# Side-chain replacements in a nanobody against a Mytilus CS domain protein

The target is a CS domain-containing protein from Mytilus, possibly a single domain of it: MAEKEEYTIPDAITEEISSKIVETYISIPGLEVKWKIPGIGTAELKNNCSVTPTFNTESLEVVAVVKKDNGVEHKYKYTVQKLPGEIIPSECSTKFKDDQITIVLKKANQSSWEVLLQRGLEQAK

The binder is a nanobody, numbered sequentially along its chain, and starts as: QLQLVESGGGLVQAGGSMRLSCAASRNIHIPFVIWHRQAPGKQRELVAKITPFSTDYADSVKGRFTISRDNTKNTVYLQMNSLKVEDTAVYYCAAESTLDDREYWGQGTQVTVSS

Predicted complex (target, then binder):
Amino acid sequence: MAEKEEYTIPDAITEEISSKIVETYISIPGLEVKWKIPGIGTAELKNNCSVTPTFNTESLEVVAVVKKDNGVEHKYKYTVQKLPGEIIPSECSTKFKDDQITIVLKKANQSSWEVLLQRGLEQAK
Amino acid sequence: QLQLVESGGGLVQAGGSMRLSCAASRNIHIPFVIWHRQAPGKQRELVAKITPFSTDYADSVKGRFTISRDNTKNTVYLQMNSLKVEDTAVYYCAAESTLDDREYWGQGTQVTVSS
């Protein structure tokens, strides 16, 4: 069963942070956050925004929906069907800033992804 | 312990240039860096920020200041050109480490622009 919805694929930058952590930054124009402490740490999404991450051992998907003042929804989907290595889904997360999501991936094994990331994470197709 | 160290401040004549540096005391990843400044009797204001995707500037410095990054040195720079007396302030860098949820501040560097 396939759903045909119009999604924008966001710009993304992926970096290997350490032997255990990879981070992907995705640009989500219009994503808005509420700061508990201005400029510091994790922020909460405003009511007009939603972000739904799904992490699996070798794949991930992040769906973001931004509802504009005129009621129009802008939908974004970032999908990696085959990661360069295994992750630990329960230890992965997302963090929010205005116009941006950071996807934090905890690697299951400490092998380097550096060579495999020369072109960033490959989206399926 | 993570510390941010600003450097490059000092005295400069109006119309001159100066470059500030913000370096982490350890080799860490700081993808989000902000420069703020505070002049005497004024509220602290954002000057410039750099993220993985973009740079942004306060209107008062746009076109005169440039923020840039050297990832090999884990250092962020603020190039300040065409300096004005009203740019006189203590300049602070702040960074957000991706390894925790904390924002880190430097102790500040004084920039004084004389006419």
């Amino acid at each position: 069963m396939a759903e045909k919805e119009e999604y924008t694929i966001p710009d993304a930058i992926t970096e290997e942070i350490s032997s255990k952590i990879v981070e992907t930054y995705i640009s989500i124009p219009g994503l808005e956050v509420k700061w508990k402490i201005p400029g510091i740490g994790t922020a909460e999404l405003k009511n007009n925004c939603s972000v739904t991450p799904t992490f699996n051992t070798e794949s991930l998907e992040v769906v973001a929906v931004v509802k504009k003042d005129n009621g129009v929804e802008h939908k974004y989907k970032y999908t990696v069907q085959k990661l360069p290595g295994e992750i630990i889904p329960s230890e992965c997360s997302t963090k929010f800033k205005d116009d941006q999501i950071t996807i934090v991936l905890k690697k299951a094994n400490q092998s380097s992804w550096e060579v495999l990331l020369q072109r960033g994470l490959e989206q399926a197709k | 312990q993570l510390q941010l160290v600003e450097s490059g401040g000092g005295l400069v004549q109006a119309g001159g240039s100066m470059r500030l540096s913000c370096a982490a005391s350890r080799n860490i990843h700081i993808p989000f860096v902000i420069w703020h400044r505070q002049a005497p009797g004024k509220q602290r204001e954002l000057v410039a920020k750099i993220t993985p995707f973009s740079t942004d500037y306060a209107d008062s410095v746009k076109g005169r200041f440039t923020i840039s990054r050297d990832n090999t040195k884990n250092t962020v720079y603020l190039q300040m050109n065409s300096l004005k007396v009203e740019d006189t302030a203590v300049y602070y860098c702040a960074a957000e480490s991706t390894l925790d949820d904390r924002e880190y501040w430097g102790q500040g560097t004084q920039v004084t622009v004389s006419s």

The site spans several target strands and nearby loops. The binder's CDR1 and CDR2 gather around target Y25, with binder F53 lying across the surface around target I13, Y25 and S27. In CDR3, E96 and D101 pair with target K97 and K95, T98 hydrogen-bonds to target E23, and E103 rests against I40 in a target loop.

All structures and binding outcomes here are predictions, with no experimental measurement behind them.

## 1. T98K

Computed binding goes down with T98K in CDR3. The threonine sits against target E23 and hydrogen-bonds to it. Lysine might seem a natural partner for that glutamate, but the variant cannot be placed reliably on the target, so its contacts are unknown.

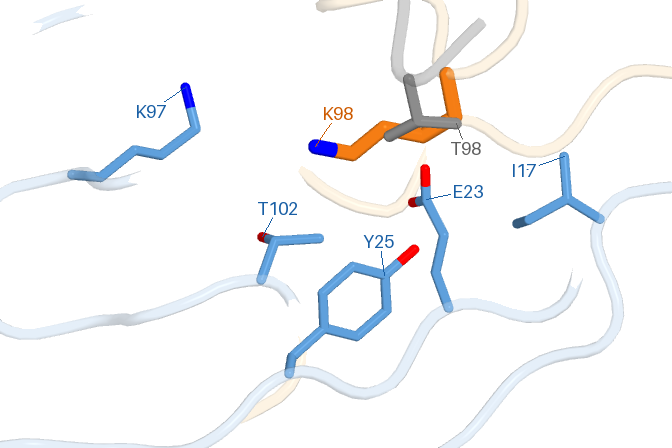
Binder T98K near target E23 and Y25, with the old side chain gray, the new one orange and target residues blue. Dashes in these pictures mark polar contacts in a single prediction; some don't hold up in repeat predictions, and the text doesn't count them.

## 2. P52L

P52L, in CDR2, sends computed binding down from the starting level. The proline lies against target Y25, while the leucine variant has no dependable pose. A larger, more flexible residue may fit poorly beside that ring or change the loop's shape.

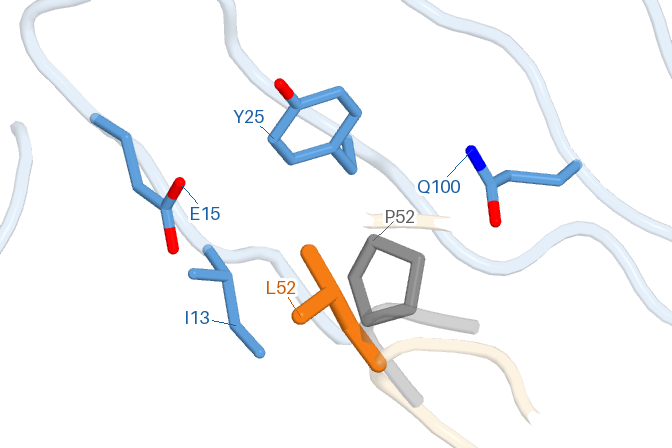
Binder P52L beside target Y25 and Q100.

## 3. I34G and E96I

With I34G and E96I together, computed binding stays about level. Binder position 34 has no persistent contact before or after. E96 gives up its salt bridge to target K97 and its hydrogen bond to the G41 backbone, and the isoleucine meets target W35 instead. Binder D101 gains packing against target K95, while E103 leaves target I40. The gains may offset the losses, and the starting design is kept.

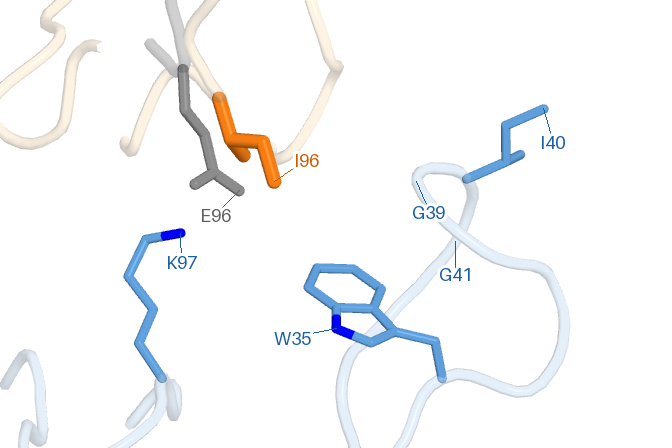
Binder E96I among target W35, G41 and K97.

## 4. L99G and E103M

The CDR3 pair L99G and E103M leaves computed binding essentially unchanged. L99 rests on target I17 and E103 on target I40, whereas the glycine only grazes target E23 and K95, and the methionine G39. Neither original contact seems essential in this background, though the replacements could mask each other. Neither is kept.

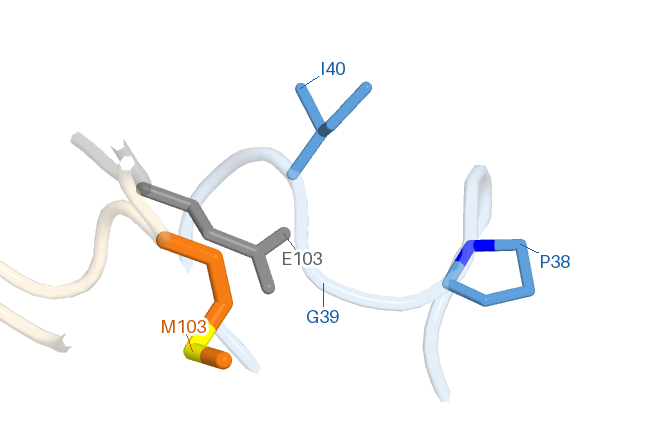
Binder E103M next to target P38, G39 and I40.

## 5. I30R and S54K

Combining I30R in CDR1 with S54K in CDR2 takes computed binding up. Neither original residue holds a steady contact. K54 now forms a salt bridge with target D99, R30 brushes target Y25, and binder F32 loses its contact with that tyrosine. The new charge pair is a plausible cause, but its effect is not separated from the arginine's. This variant becomes the best design so far.

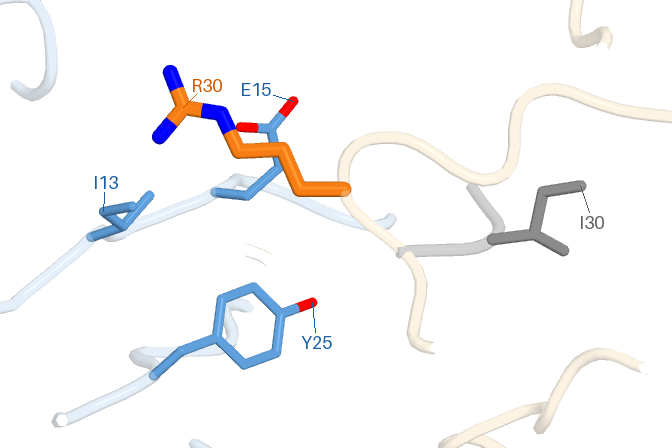
Binder I30R near target I13, E15 and Y25, with the old binder superimposed on the new pose.

## 6. P52F

P52F brings computed binding down sharply. In the best design so far, the proline fits against target Y25 and Q100; with phenylalanine, no trustworthy pose emerges. Taken with the leucine result, this suggests that there is little room for bulk here.

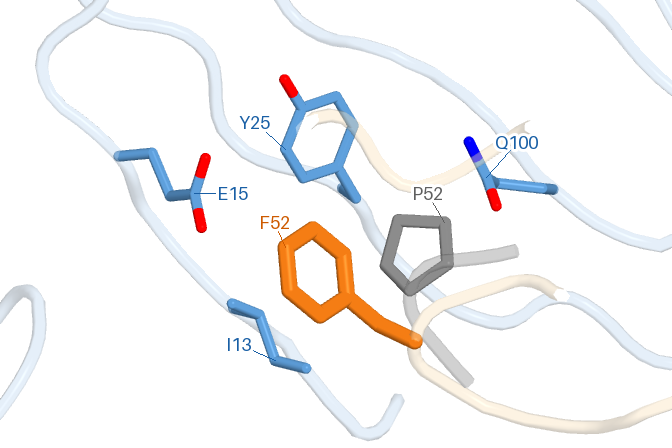
Binder P52F with target I13, Y25 and Q100.

## 7. E96D

Computed binding goes up when E96D shortens this CDR3 side chain. In the preceding design, the glutamate makes only its salt bridge to target K97. Aspartate keeps that bridge, nestles against target I40 and hydrogen-bonds to the G41 backbone. Being a methylene shorter probably lets the carboxylate serve both the lysine and the loop. D96 is carried forward with R30 and K54.

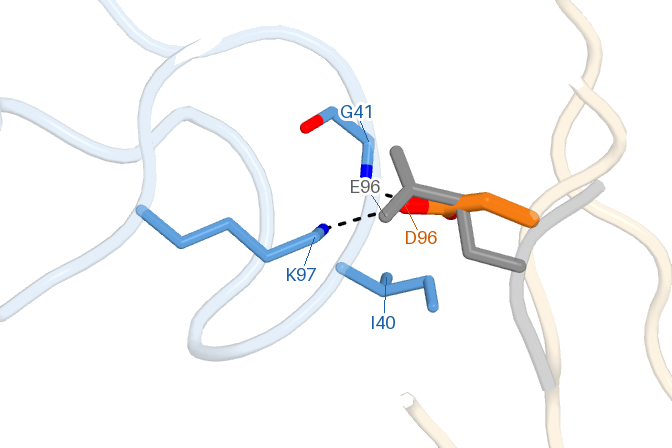
Binder E96D with target I40, G41 and K97.

## 8. E103L

E103L drives computed binding far down. The glutamate lies along target I40 and G41, while leucine reaches only I40. Binder R30 gains a salt bridge to target E15, but binder P31, F32 and I34 lose their hold on target Y25, Q100 and I40, respectively. Since methionine is tolerated in variant 4, the cause may be this wider rearrangement more than the missing charge.

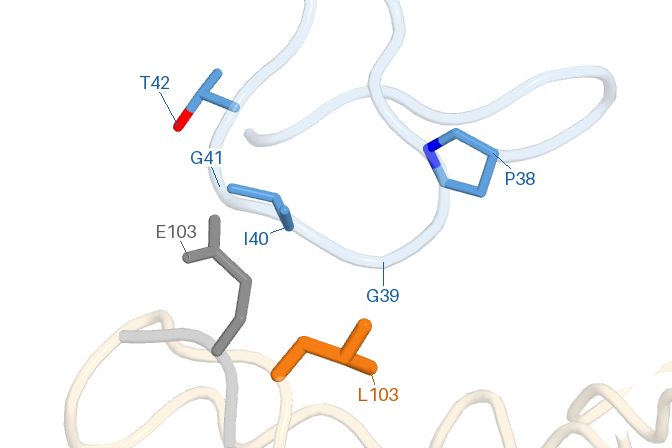
Binder E103L along the target loop from P38 to T42.

## 9. F53R

With F53R in CDR2, computed binding goes down steeply. The phenyl ring covers target D11, A12, I13, Y25, I26, S27 and Q100, and the arginine variant cannot be positioned with confidence. A flexible, charged side chain is probably a poor substitute on a patch built around I13 and Y25.

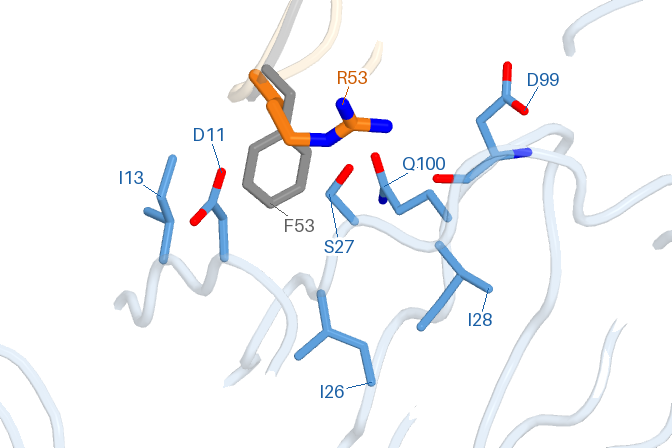
Binder F53R near target D11, I13 and S27, with the variant superimposed on the earlier design's pose.

## 10. F53L

F53L takes computed binding down. Leucine retains much of the ring's footprint but no longer reaches target D11 and A12. Elsewhere, binder R30 packs and pairs with target E15, and P31 comes away from target Y25. Hydrophobic character appears to do part of the job here, with the breadth of the ring adding more.

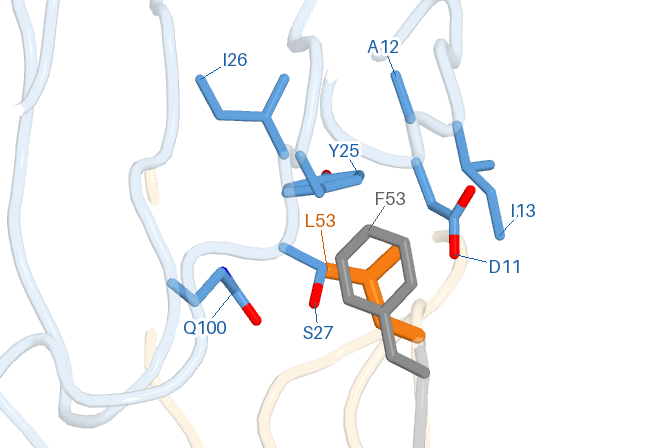
Binder F53L with target D11, A12, I13 and Y25.

## 11. D96S and D101I

Computed binding goes a long way down with D96S and D101I. The aspartates bridge to target K97 and K95, respectively, and D96 also engages target I40 and G41. The variant yields no reliable pose. Removing both charges opposite the lysines is a likely cause, though the share of each replacement is unknown.

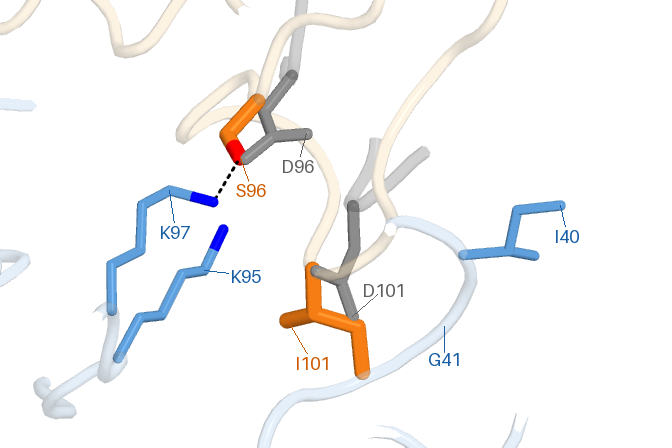
Binder D96S and D101I with target I40, G41, K95 and K97.

## 12. T98K

Made this time on the design carrying R30, K54 and D96, T98K sends computed binding far down. Threonine packs and hydrogen-bonds with target E23. Lysine forms a salt bridge with E23, lies against it and target I17, and hydrogen-bonds to target Y25. These contacts look attractive and do not explain the result. Confining and partly desolvating a long, charged side chain may cost more than they return.

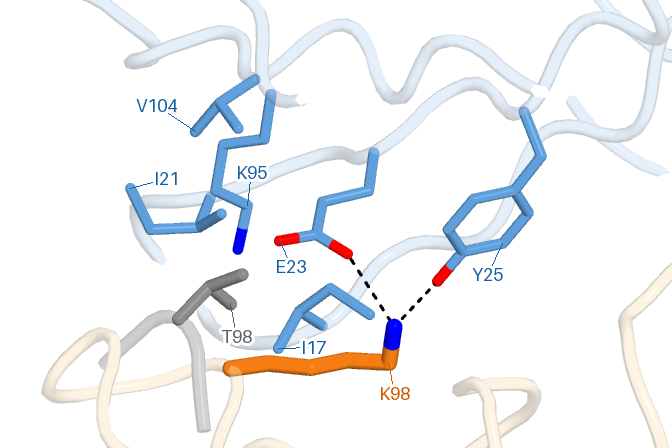
Binder T98K among target I17, E23, Y25 and K95.

## 13. D96F

After D96F, computed binding is down by a large margin. The ring leans on target K97 but cannot reproduce the salt bridge or the hydrogen bond to target G41, and contact with I40 disappears. Binder F32, I34 and H36 also lose contacts with target Q100, I40 and the P38 backbone, respectively. The bulky ring may unseat the binder from this loop.

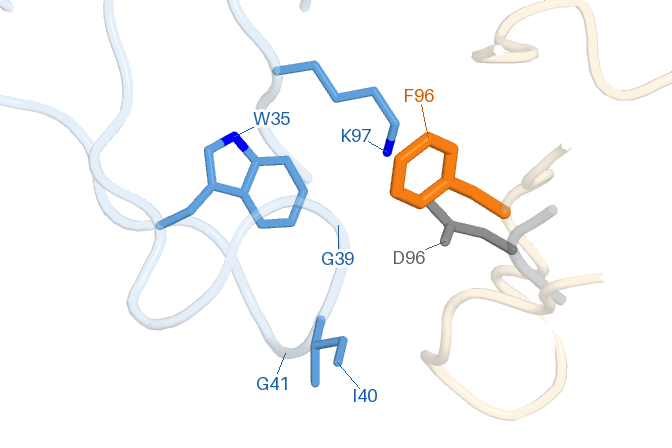
Binder D96F near target W35, I40, G41 and K97.

## 14. F53H and T98S

Pairing F53H with T98S moves computed binding down. Histidine hydrogen-bonds to the backbone of target Y25 but loses target I26 and Q100. Serine keeps the hydrogen bond to target E23 without threonine's packing. Binder D56 also ends up near the like charge of target D99. Thinner packing at either position, or that repulsion, could be responsible.

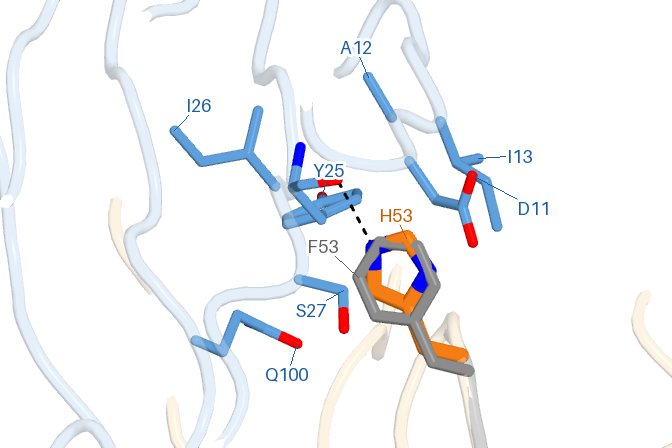
Binder F53H with target I13, Y25, I26 and Q100.

## 15. P31L and P52A

Computed binding goes down when P31L and P52A are made together. Both prolines rest on target Y25. Alanine preserves that contact, while leucine only skims target E23 and Y25. Binder R30 gains contacts with target I13, E15 and Y25, but H29 leaves target I17. Either replacement could be altering the shape of its loop.

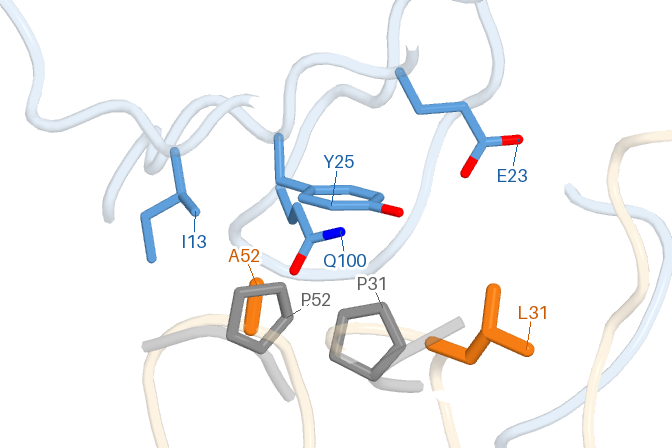
Binder P52A and P31L around target Y25, with I13, E23 and Q100.

## 16. D96Y and E103N

For D96Y with E103N, computed binding is down. Tyrosine trades the aspartate's salt bridge and loop contacts for packing against target K97. Asparagine replaces the glutamate's packing with a contact at target G39 and hydrogen bonds to K97 and the G39 and I40 backbones. Binder R30 and D101 gain contacts, while P31, F32 and I34 lose some. The new interactions apparently fail to cover the losses.

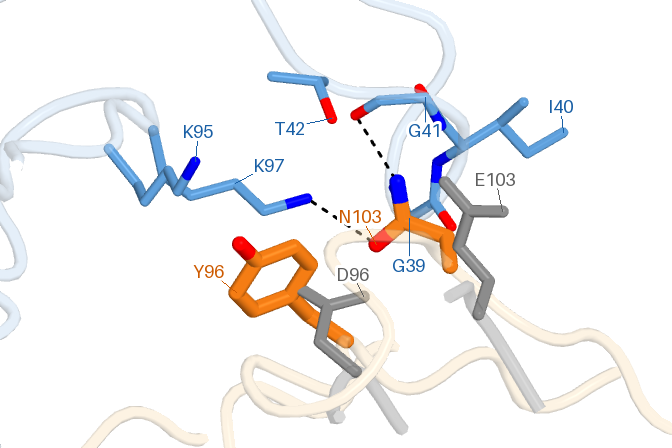
Binder E103N and D96Y with target G39, I40 and K97.

## 17. P31G and I34V

The CDR1 replacements P31G and I34V send computed binding far up. Glycine keeps only a trace of the proline's contact with target Y25, and valine touches target G39 and I40 as isoleucine does. The visible gain is at binder R30, which settles against target I13 and E15 and makes a backbone hydrogen bond with E15. Glycine may free the loop to seat its neighbour, but valine could also contribute. Both join the best design so far.

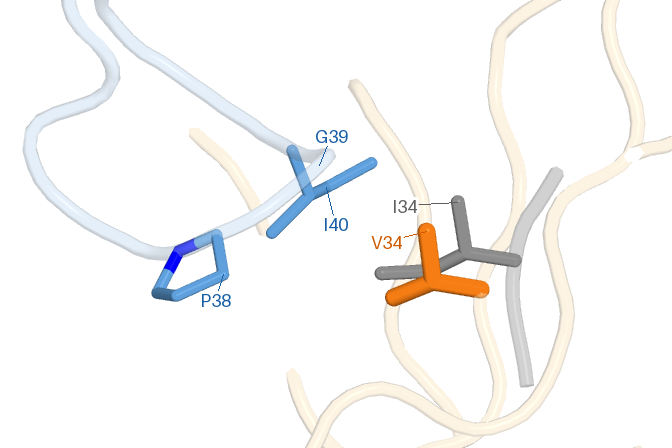
Binder I34V beside target P38, G39 and I40.

## 18. H29I and D101W

Against that design, H29I with D101W brings computed binding down. H29 rests on target I17, whereas isoleucine finds no steady partner. Tryptophan exchanges the salt bridge to target K95 for packing against K95 and V104. Binder N27 and T98 gain contacts, but R30 loses target I13 and its backbone hydrogen bond with E15, and V34 loses target I40. The cost cannot be assigned to either replacement alone.

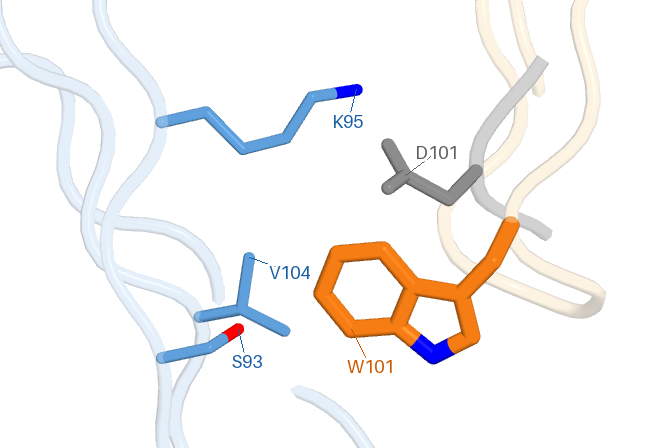
Binder D101W near target S93, K95 and V104.

## What this target wants from a binder

The best design overall is variant 17, carrying I30R, P31G, I34V, S54K and E96D. Its computed binding is far above that of the start, and its interface is predicted with confidence.

Its sequence is: QLQLVESGGGLVQAGGSMRLSCAASRNIHRGFVVWHRQAPGKQRELVAKITPFKTDYADSVKGRFTISRDNTKNTVYLQMNSLKVEDTAVYYCAADSTLDDREYWGQGTQVTVSS

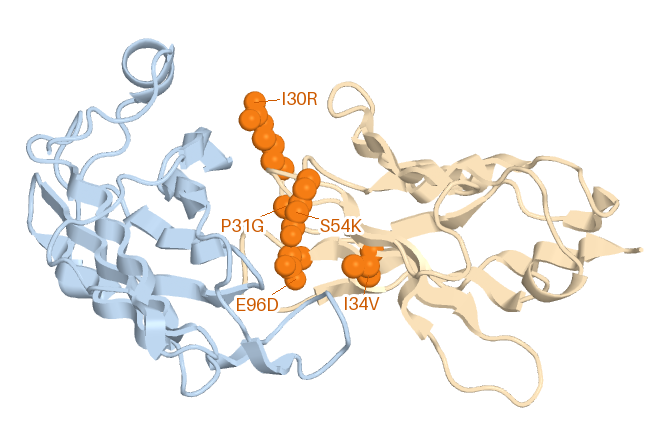
The final complex, with the target pale blue, the binder pale orange and side chains that differ from the start as orange spheres.

On the strands around target I13 and Y25, the predictions favor phenylalanine at binder position 53 and a compact proline at 52. Arginine or leucine at 53 and bulky residues at 52 are disfavored. Opposite target E23, they prefer threonine at 98 to lysine, despite the lysine's complementary charge.

Facing target K97 and K95, they favor aspartates at binder 96 and 101. The evidence is clearest at 96, where the short acid also reaches the target G41 backbone and variants with aromatic rings fare worse; position 101 is only changed alongside other positions. Binder V34, H36, E103 and W105 line the target loop around I40, and leucine is best avoided at 103.

The predictions also favor binder R30 and K54, opposite target E15 and D99, and the smaller G31 and V34, each supported as a pair. Across this site, they tend to reward well-placed charges and a close fit, and extra contacts alone do not ensure that computed binding goes up.